# Mutating a helical minibinder against CsgE

The surface this binder covers is one face of a helix and the edge of a neighboring strand on CsgE, the curli production assembly/transport protein of Salinibacter ruber. It mixes aromatic and aliphatic side chains with charged ones. Nothing here is measured: all structures and effects on binding are computational predictions.

Target sequence: MKKGISVAGLIIDRTHSVIGRDFQDAFNDHWTEPEGVSSFTIRIDEQPLPQFGSKIQVSVEGTTLFQAQLRPEYQRIRKAARQAAARTRYYLQEFYEPREVY

Starting binder, 71 residues: QSSIAEAFRLFEELREALRSGEGVSKEEARKLMRELARAVRELMRQDGGGDREAVRELIMFILEMLDELDQ

Backbone model:
């Protein structure tokens, strides 16, 4: 028997570029599970913007909570990911209403 | 209605507190943000989501203010 990682609601979906991978890594580094919230799915989407980098979007069940146009500049990617993680956690904690609230 | 008016009043109070720079501590701004979040949750419950655009705008404002307070 082993302890699993409690990332039940975190689904990281697809990035092909260094921008997306760096964002996902930084998002995960800053991610803290919200208290008393279950059954959530987080999506991280990347849309290439030729010659301008990528548009990154973070959403929960169709609600976009964060988006940014990012170039492959690590410092800015890290800052964006930190903000996205904080916003997402706050949204899940304060405004996400799962059916089972025990 | 009064619930939405209350939410926008809290929104304006929070904006003013953050803009003044010297009138409100970060702790007080966080308190106002919690009060606004509570008002927004009440709006979500009372109307069954009837004012979705206004509620969404207030939520996004709260999330933007979170960025400011976490600096």
């Amino acid at each position: 028997m082993k302890k699993g990682i409690s990332v039940a609601g975190l689904i990281i979906d697809r990035t092909h570029s260094v921008i997306g991978r760096d964002f996902q890594d930084a998002f995960n580094d800053h991610w803290t599970e919200p208290e008393g919230v279950s059954s959530f799915t987080i999506r991280i989407d990347e849309q290439p913007l030729p010659q301008f980098g990528s548009k990154i979007q973070v959403s929960v069940e169709g609600t976009t909570l964060f988006q940014a146009q990012l170039r492959p500049e690590y410092q800015r990617i890290r800052k964006a990911a930190r903000q996205a993680a904080a916003r997402t956690r706050y949204y899940l904690q304060e405004f996400y209403e799962p059916r089972e609230v025990y | 209605q009064s619930s939405i008016a209350e939410a926008f009043r809290l929104f304006e109070e929070l904006r003013e507190a953050l803009r003044s720079g010297e009138g409100v501590s970060k702790e007080e701004a966080r308190k106002l943000m919690r009060e606004l979040a509570r008002a927004v949750r009440e709006l979500m419950r009372q109307d069954g989501g009837g004012d979705r655009e206004a509620v969404r705008e207030l939520i996004m404002f709260i999330l933007e203010m979170l960025d400011e307070l976490d600096q």

The binder's second helix lies mainly against target Glu94 and Phe95, while its third runs past target Leu65, Arg87, Tyr90 and Tyr91. Each mutant is built on, and compared with, the best design so far, called the template. Mutations always refer to the binder.

## Phe11 to Arg, Arg52 to Ala, Asp70 to Ser

Phe11 and Arg52 have no lasting contact with the target, and Asp70 only grazes target Arg82 and Ala86. The calculation favors this mutant, so all three mutations pass into the template. None of the new residues holds a steady contact, which leaves the gain unexplained by the interface.

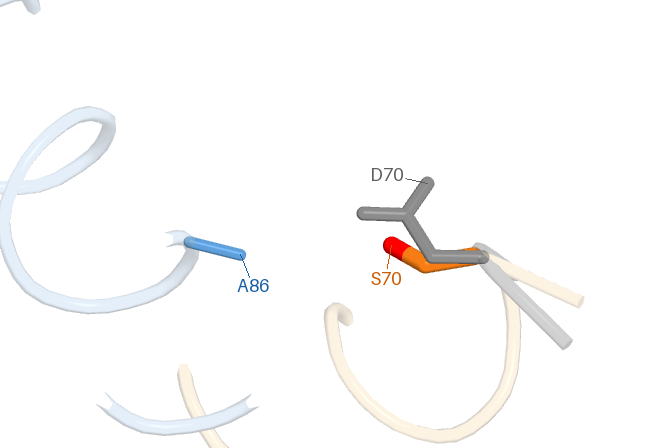
Asp70 to Ser near target Ala86, with the old side chain in gray, the new one in orange and target residues in blue. These views use one predicted model apiece and draw its polar contacts as dashes; the text counts only contacts that most of the models share.

## Arg41 to Asn, Met44 to Ile

Arg41 lies against target Glu94 and Phe95 and forms a salt bridge with Glu94, while Met44 rests on Phe95. The pair is disfavored by the calculation. Asn41 keeps Phe95 and hydrogen-bonds to the Glu94 backbone, but cannot pair with its charge. The shorter, branched Ile44 loses steady contact. Either loss could be responsible.

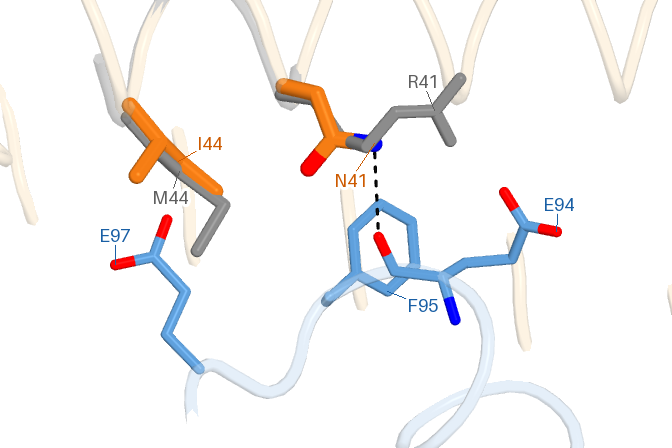
Arg41 to Asn and Met44 to Ile beside target Glu94, Phe95 and Glu97.

## Ala37 to Met, Met60 to Leu

Ala37 sits against target Phe95, and Met60 brushes target Thr64 and Leu65. This mutant is strongly disfavored, and the calculation cannot place it reliably on the target. Methionine may crowd a spot that suits alanine, but there are no dependable contacts to check that against.

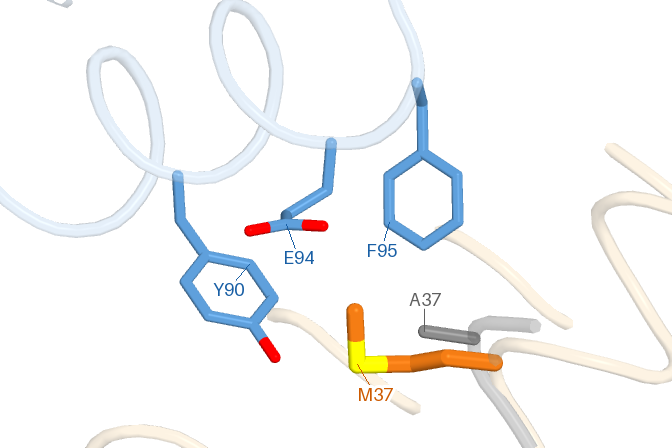
Ala37 to Met with target Tyr90, Glu94 and Phe95.

## Arg41 to Val, Leu66 to Met

Arg41 supplies the salt bridge to target Glu94, and Leu66 covers target Ala86 and Tyr90. The calculation comes down heavily against the combination. Val41 retains only Phe95. Met66 keeps the leucine's partners and adds target Arg87, against which binder Asp67 now also packs. The extra packing apparently cannot offset the lost charge pair, though methionine may carry its own cost.

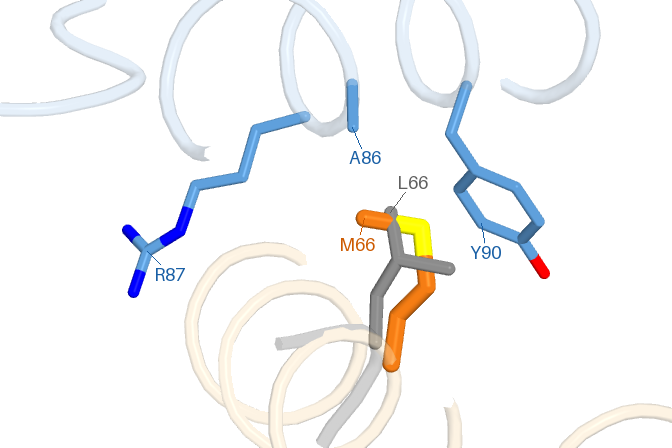
Leu66 to Met among target Ala86, Arg87 and Tyr90.

## Arg41 to His, Asp67 to Ser

Both original residues form salt bridges, Arg41 with target Glu94 and Asp67 with target Arg87; Asp67 also touches target Gln83. Replacing them is strongly disfavored. His41 lies against Glu94 and Phe95 and hydrogen-bonds to the Glu94 backbone, while Ser67 hydrogen-bonds to Arg87. Binder Leu63 gains target Tyr91, and binder Met33 loses target Tyr90. Neutral hydrogen bonds seem a poor substitute for the charge pairs.

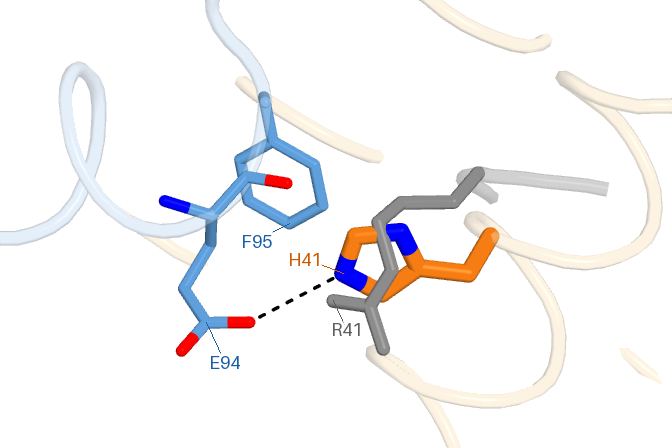
Arg41 to His next to target Glu94 and Phe95.

## Ile59 to Val, Leu63 to Tyr

Ile59 contacts target Tyr91 and Phe95, and Leu63 fits against target Leu65 and Arg87. The mutant is strongly disfavored by the calculation, with no trustworthy binding arrangement. Tyrosine may be too bulky for the middle of the interface, or valine may leave a gap beside the aromatic rings.

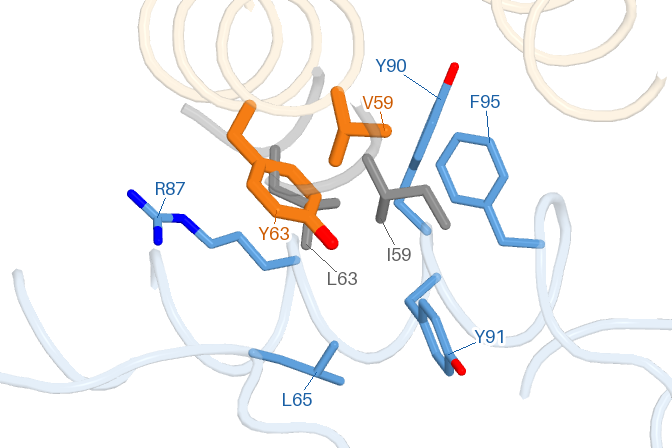
Leu63 to Tyr and Ile59 to Val with target Leu65, Arg87, Tyr90, Tyr91 and Phe95.

## Ile62 to Gly, Glu64 to Trp

Ile62 leans on target Tyr90 and Phe95, whereas Glu64 just reaches target Arg87. The calculation disfavors this one. Gly62 keeps only a trace of contact with Tyr90, and Trp64 merely grazes Arg87, although binder Leu66 now packs against that arginine. Glycine probably costs both hydrophobic contact and helix stability.

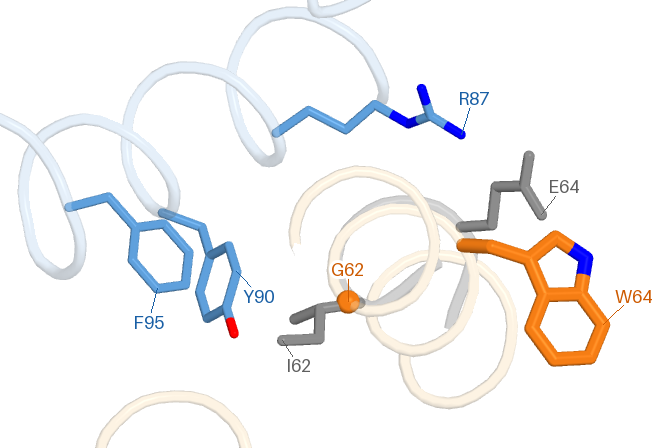
Ile62 to Gly and Glu64 to Trp near target Arg87, Tyr90 and Phe95.

## Ala37 to Arg, Arg41 to Glu

Ala37 touches target Phe95, one helical turn from Arg41 and its bridge to target Glu94. The result is strongly disfavored. Arg37 takes over the bridge and contacts Phe95, but Glu41, still on Phe95, brings a negative charge close to Glu94. Binder Met33 also loses target Tyr90. Repulsion is a likely contributor, and relocating the bridge does not rescue the design.

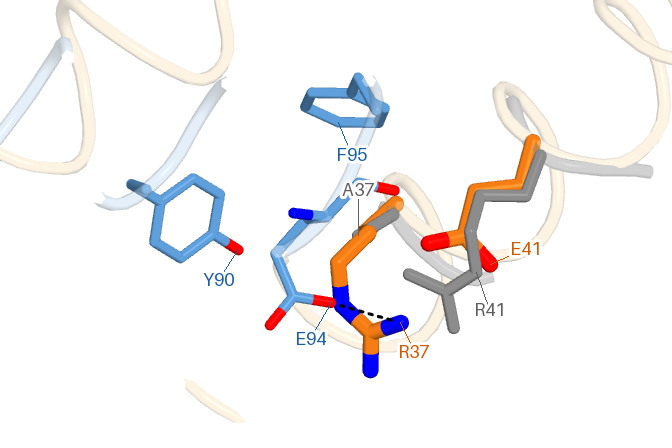
Ala37 to Arg and Arg41 to Glu facing target Tyr90, Glu94 and Phe95.

## Met60 to Pro, Glu64 to Leu, Leu66 to Met

Met60 lightly touches target Thr64 and Leu65, Glu64 skims target Arg87, and Leu66 lies on target Ala86 and Tyr90. By a wide margin, the calculation disfavors the triple mutant. Pro60 has no steady contact, Leu64 still skims Arg87, and Met66 again adds Arg87. Proline, which disrupts a helix's backbone hydrogen bonding, is the natural suspect, though Met66 has now appeared in two poor mutants.

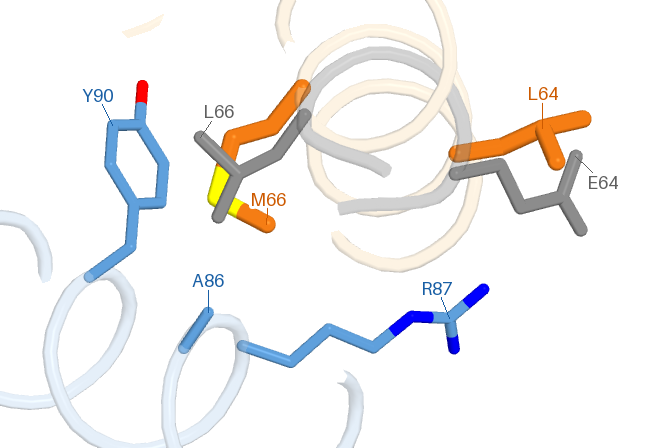
Leu66 to Met and Glu64 to Leu with target Ala86, Arg87 and Tyr90.

## Met60 to Trp, Ile62 to Leu

Met60 has only a light hold on target Thr64 and Leu65, while Ile62 meets target Tyr90 and Phe95. This mutant is favored by the calculation and becomes the template. Trp60 settles against both strand residues, and Leu62 keeps Phe95 but gives up Tyr90. The broad indole ring plausibly covers the strand better, and leucine suits a helix, but their shares cannot be separated.

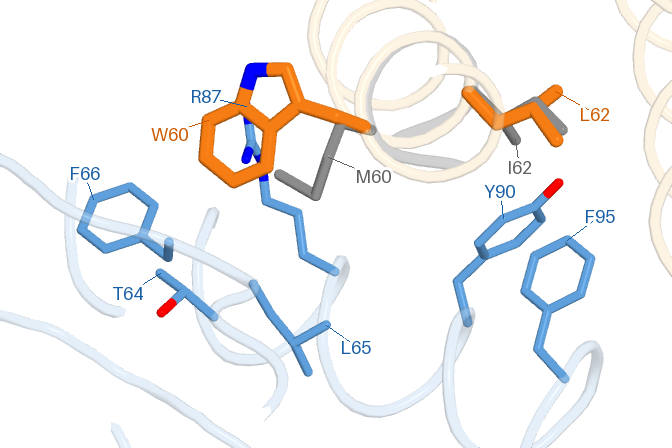
Met60 to Trp and Ile62 to Leu with target Thr64, Leu65, Phe66, Arg87, Tyr90 and Phe95.

## Ala37 to Arg, Trp60 to Phe, Leu66 to Tyr

In the new template, Ala37 meets target Phe95, Trp60 covers target Thr64 and Leu65, and Leu66 lies on target Arg87 and Tyr90. The calculation strongly disfavors these changes. Arg37 keeps Phe95 and bridges to target Glu94, but binder Arg41 loses its own bridge, suggesting that the arginines compete. Phe60 holds only Leu65, and Tyr66 trades Arg87 for target Ala86. Any of these could hurt.

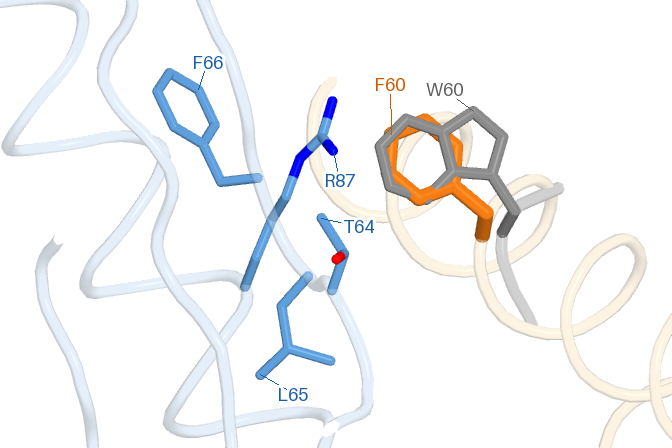
Trp60 to Phe beside target Thr64, Leu65, Phe66 and Arg87.

## Ala37 to Pro, Ile59 to Leu, Glu64 to Arg

Ala37 contacts target Phe95, Ile59 contacts target Tyr91 and Phe95, and Glu64 grazes target Arg87. Together the mutations are strongly disfavored. Each new residue keeps the same partners, although binder Leu63 loses target Tyr90, so contacts explain little. Proline may strain the second helix, and Arg64 puts a positive charge near Arg87.

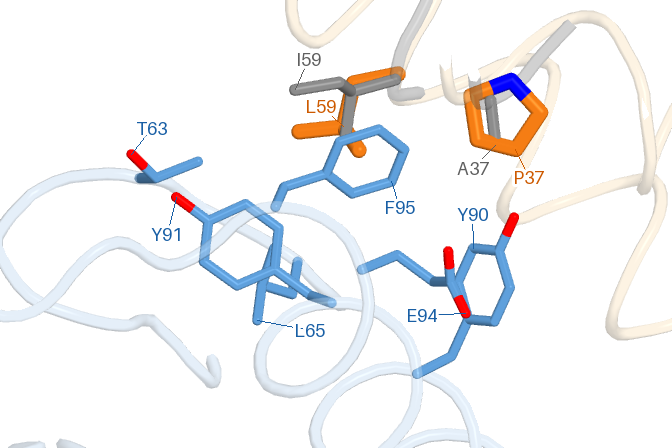
Ile59 to Leu and Ala37 to Pro with target Thr63, Leu65, Tyr90, Tyr91, Glu94 and Phe95.

## Val40 to Phe, Asp67 to Glu

Val40 rests on target Phe95, and Asp67 pairs with target Arg87. This mutant is heavily disfavored, and the calculation finds no convincing way to seat it. Since glutamate preserves the charge, crowding by Phe40 is the easier explanation, but the longer acid could also fit badly.

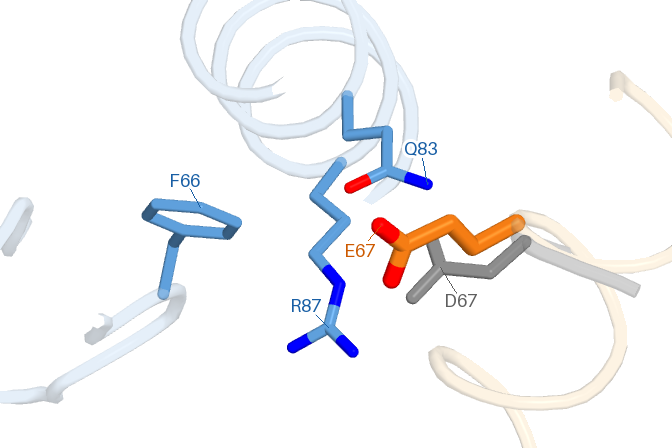
Asp67 to Glu, overlaid on the template's pose, with target Phe66, Gln83 and Arg87.

## Arg38 to Ser, Glu53 to Gly

Neither Arg38 nor Glu53 makes steady contact with the target. The calculation is essentially indifferent, and the template stays. The replacements make no steady contact either, consistent with tolerant positions outside the interface.

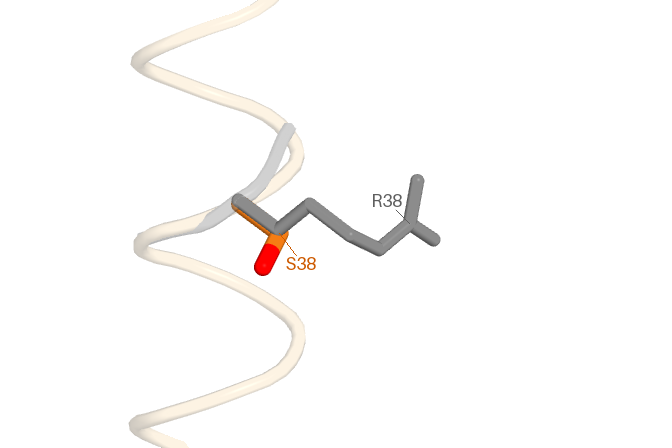
Arg38 to Ser, with no target residue near enough to draw.

## Met44 to Gln, Leu66 to Val

Met44 lies on target Phe95, and Leu66 on target Arg87 and Tyr90. The mutant is about level with the template and is not carried forward. Gln44 keeps Phe95, probably because it has a similar reach. Val66 holds Tyr90 and swaps Arg87 for target Ala86, while binder Leu62 replaces Leu63 against Tyr90. The tyrosine stays covered, which may explain the tolerance.

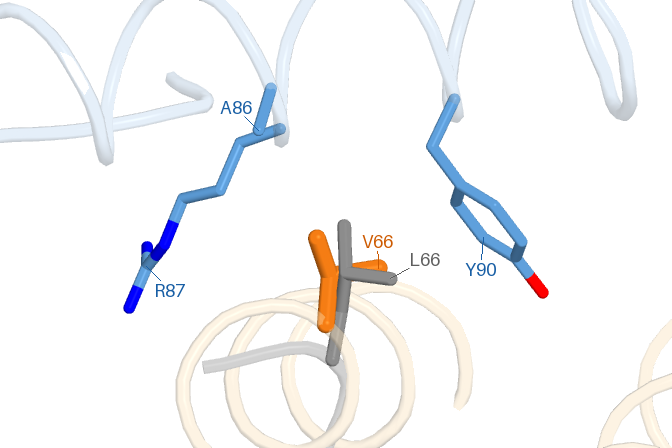
Leu66 to Val among target Ala86, Arg87 and Tyr90.

## Met44 to Phe, Glu64 to His, Asp67 to Thr

Met44 contacts target Phe95, Glu64 brushes target Arg87, and Asp67 bridges to that arginine. The set is strongly disfavored by the calculation. Phe44 hardly reaches Phe95, which binder Ala37 also loses, and His64 only brushes Arg87. Thr67 hydrogen-bonds to Arg87 and touches target Gln83. A new salt bridge from binder Arg45 to target Glu97 apparently cannot repay the looser packing and the lost acids.

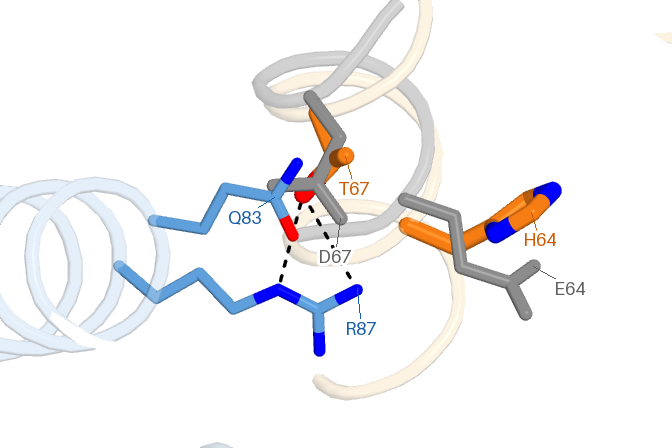
Asp67 to Thr and Glu64 to His near target Gln83 and Arg87.

## Trp60 to Phe, Asp67 to Trp

Trp60 covers target Thr64 and Leu65, and Asp67 pairs with target Arg87. The calculation disfavors the swap. Phe60 makes only glancing contact with target Thr64, Leu65, Phe66 and Arg87, while Trp67 lies on target Arg82 and Gln83. That new surface seems not to compensate for a smaller ring on the strand and a missing salt bridge.

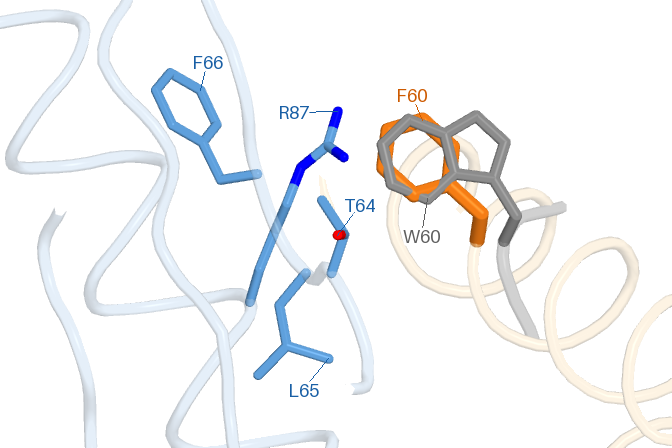
Trp60 to Phe against target Thr64, Leu65, Phe66 and Arg87.

## Glu53 to Gly, Leu66 to Val

Glu53 has no steady partner, and Leu66 touches target Arg87 and Tyr90. The mutant is neither favored nor disfavored to any real degree, so the template stands. Gly53 remains out of contact, Val66 meets target Ala86 and Tyr90, and binder Leu62 again takes over from Leu63 on Tyr90. A smaller aliphatic residue appears sufficient at position 66.

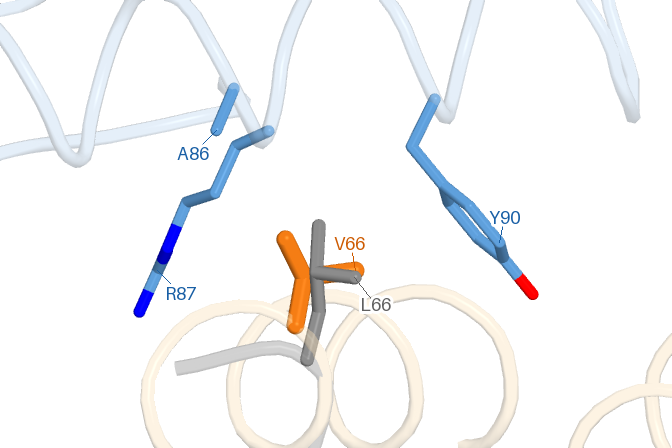
Leu66 to Val with target Ala86, Arg87 and Tyr90.

## Glu42 to Gln, Met44 to Gln

Glu42 makes no lasting target contact, while Met44 rests on target Phe95. The calculation sees little difference, and neither mutation is kept. Gln42 stays out of contact. Gln44 lies against Phe95 and hydrogen-bonds to its backbone, perhaps balancing the loss of a more hydrophobic side chain.

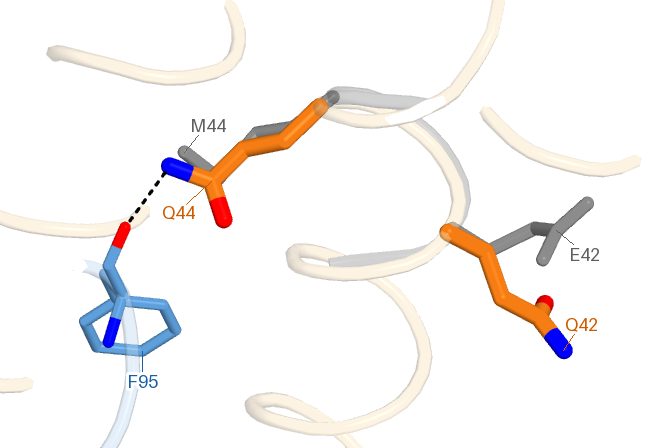
Met44 to Gln and Glu42 to Gln near target Phe95.

## The resulting design and what the predictions favor

The best design carries Phe11 to Arg, Arg52 to Ala, Met60 to Trp, Ile62 to Leu and Asp70 to Ser. The calculation strongly favors it over the start and is confident of its interface.

Final binder: QSSIAEAFRLREELREALRSGEGVSKEEARKLMRELARAVRELMRQDGGGDAEAVRELIWFLLEMLDELSQ

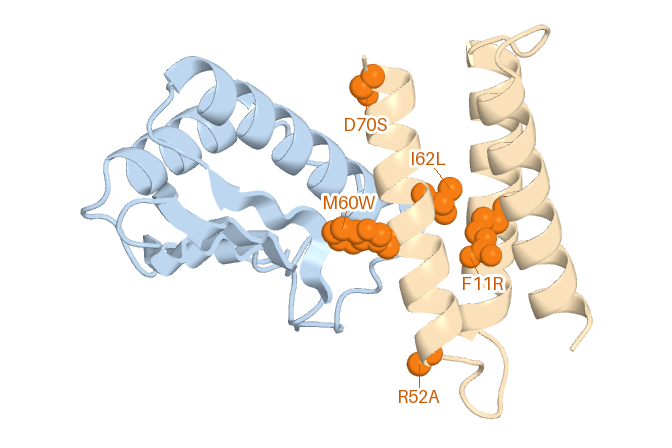
The final complex, with the target in pale blue, the binder in pale orange and side chains that differ from the start as orange spheres.

Because the mutations come in groups, advice on single positions is inference. The predictions favor a snug hydrophobic cradle around target Phe95, built from binder Ala37, Val40, Met44, Ile59 and Leu62, with Ile59 also meeting target Tyr91. Binder Leu63 and Leu66 cover target Arg87 and Tyr90, and Leu63 joins Trp60 on the target strand, where tryptophan's large ring appears useful. Glutamine is tolerated at binder position 44 and valine at 66.

Around this core, the predictions favor complementary charges: binder Arg41 for target Glu94 and binder Asp67 for target Arg87. Every mutant that replaces either is disfavored. They also argue against extra bulk at binder positions 37, 40 and 63, glycine at 62, proline within the contacting helices, and like charges near target Glu94 or Arg87.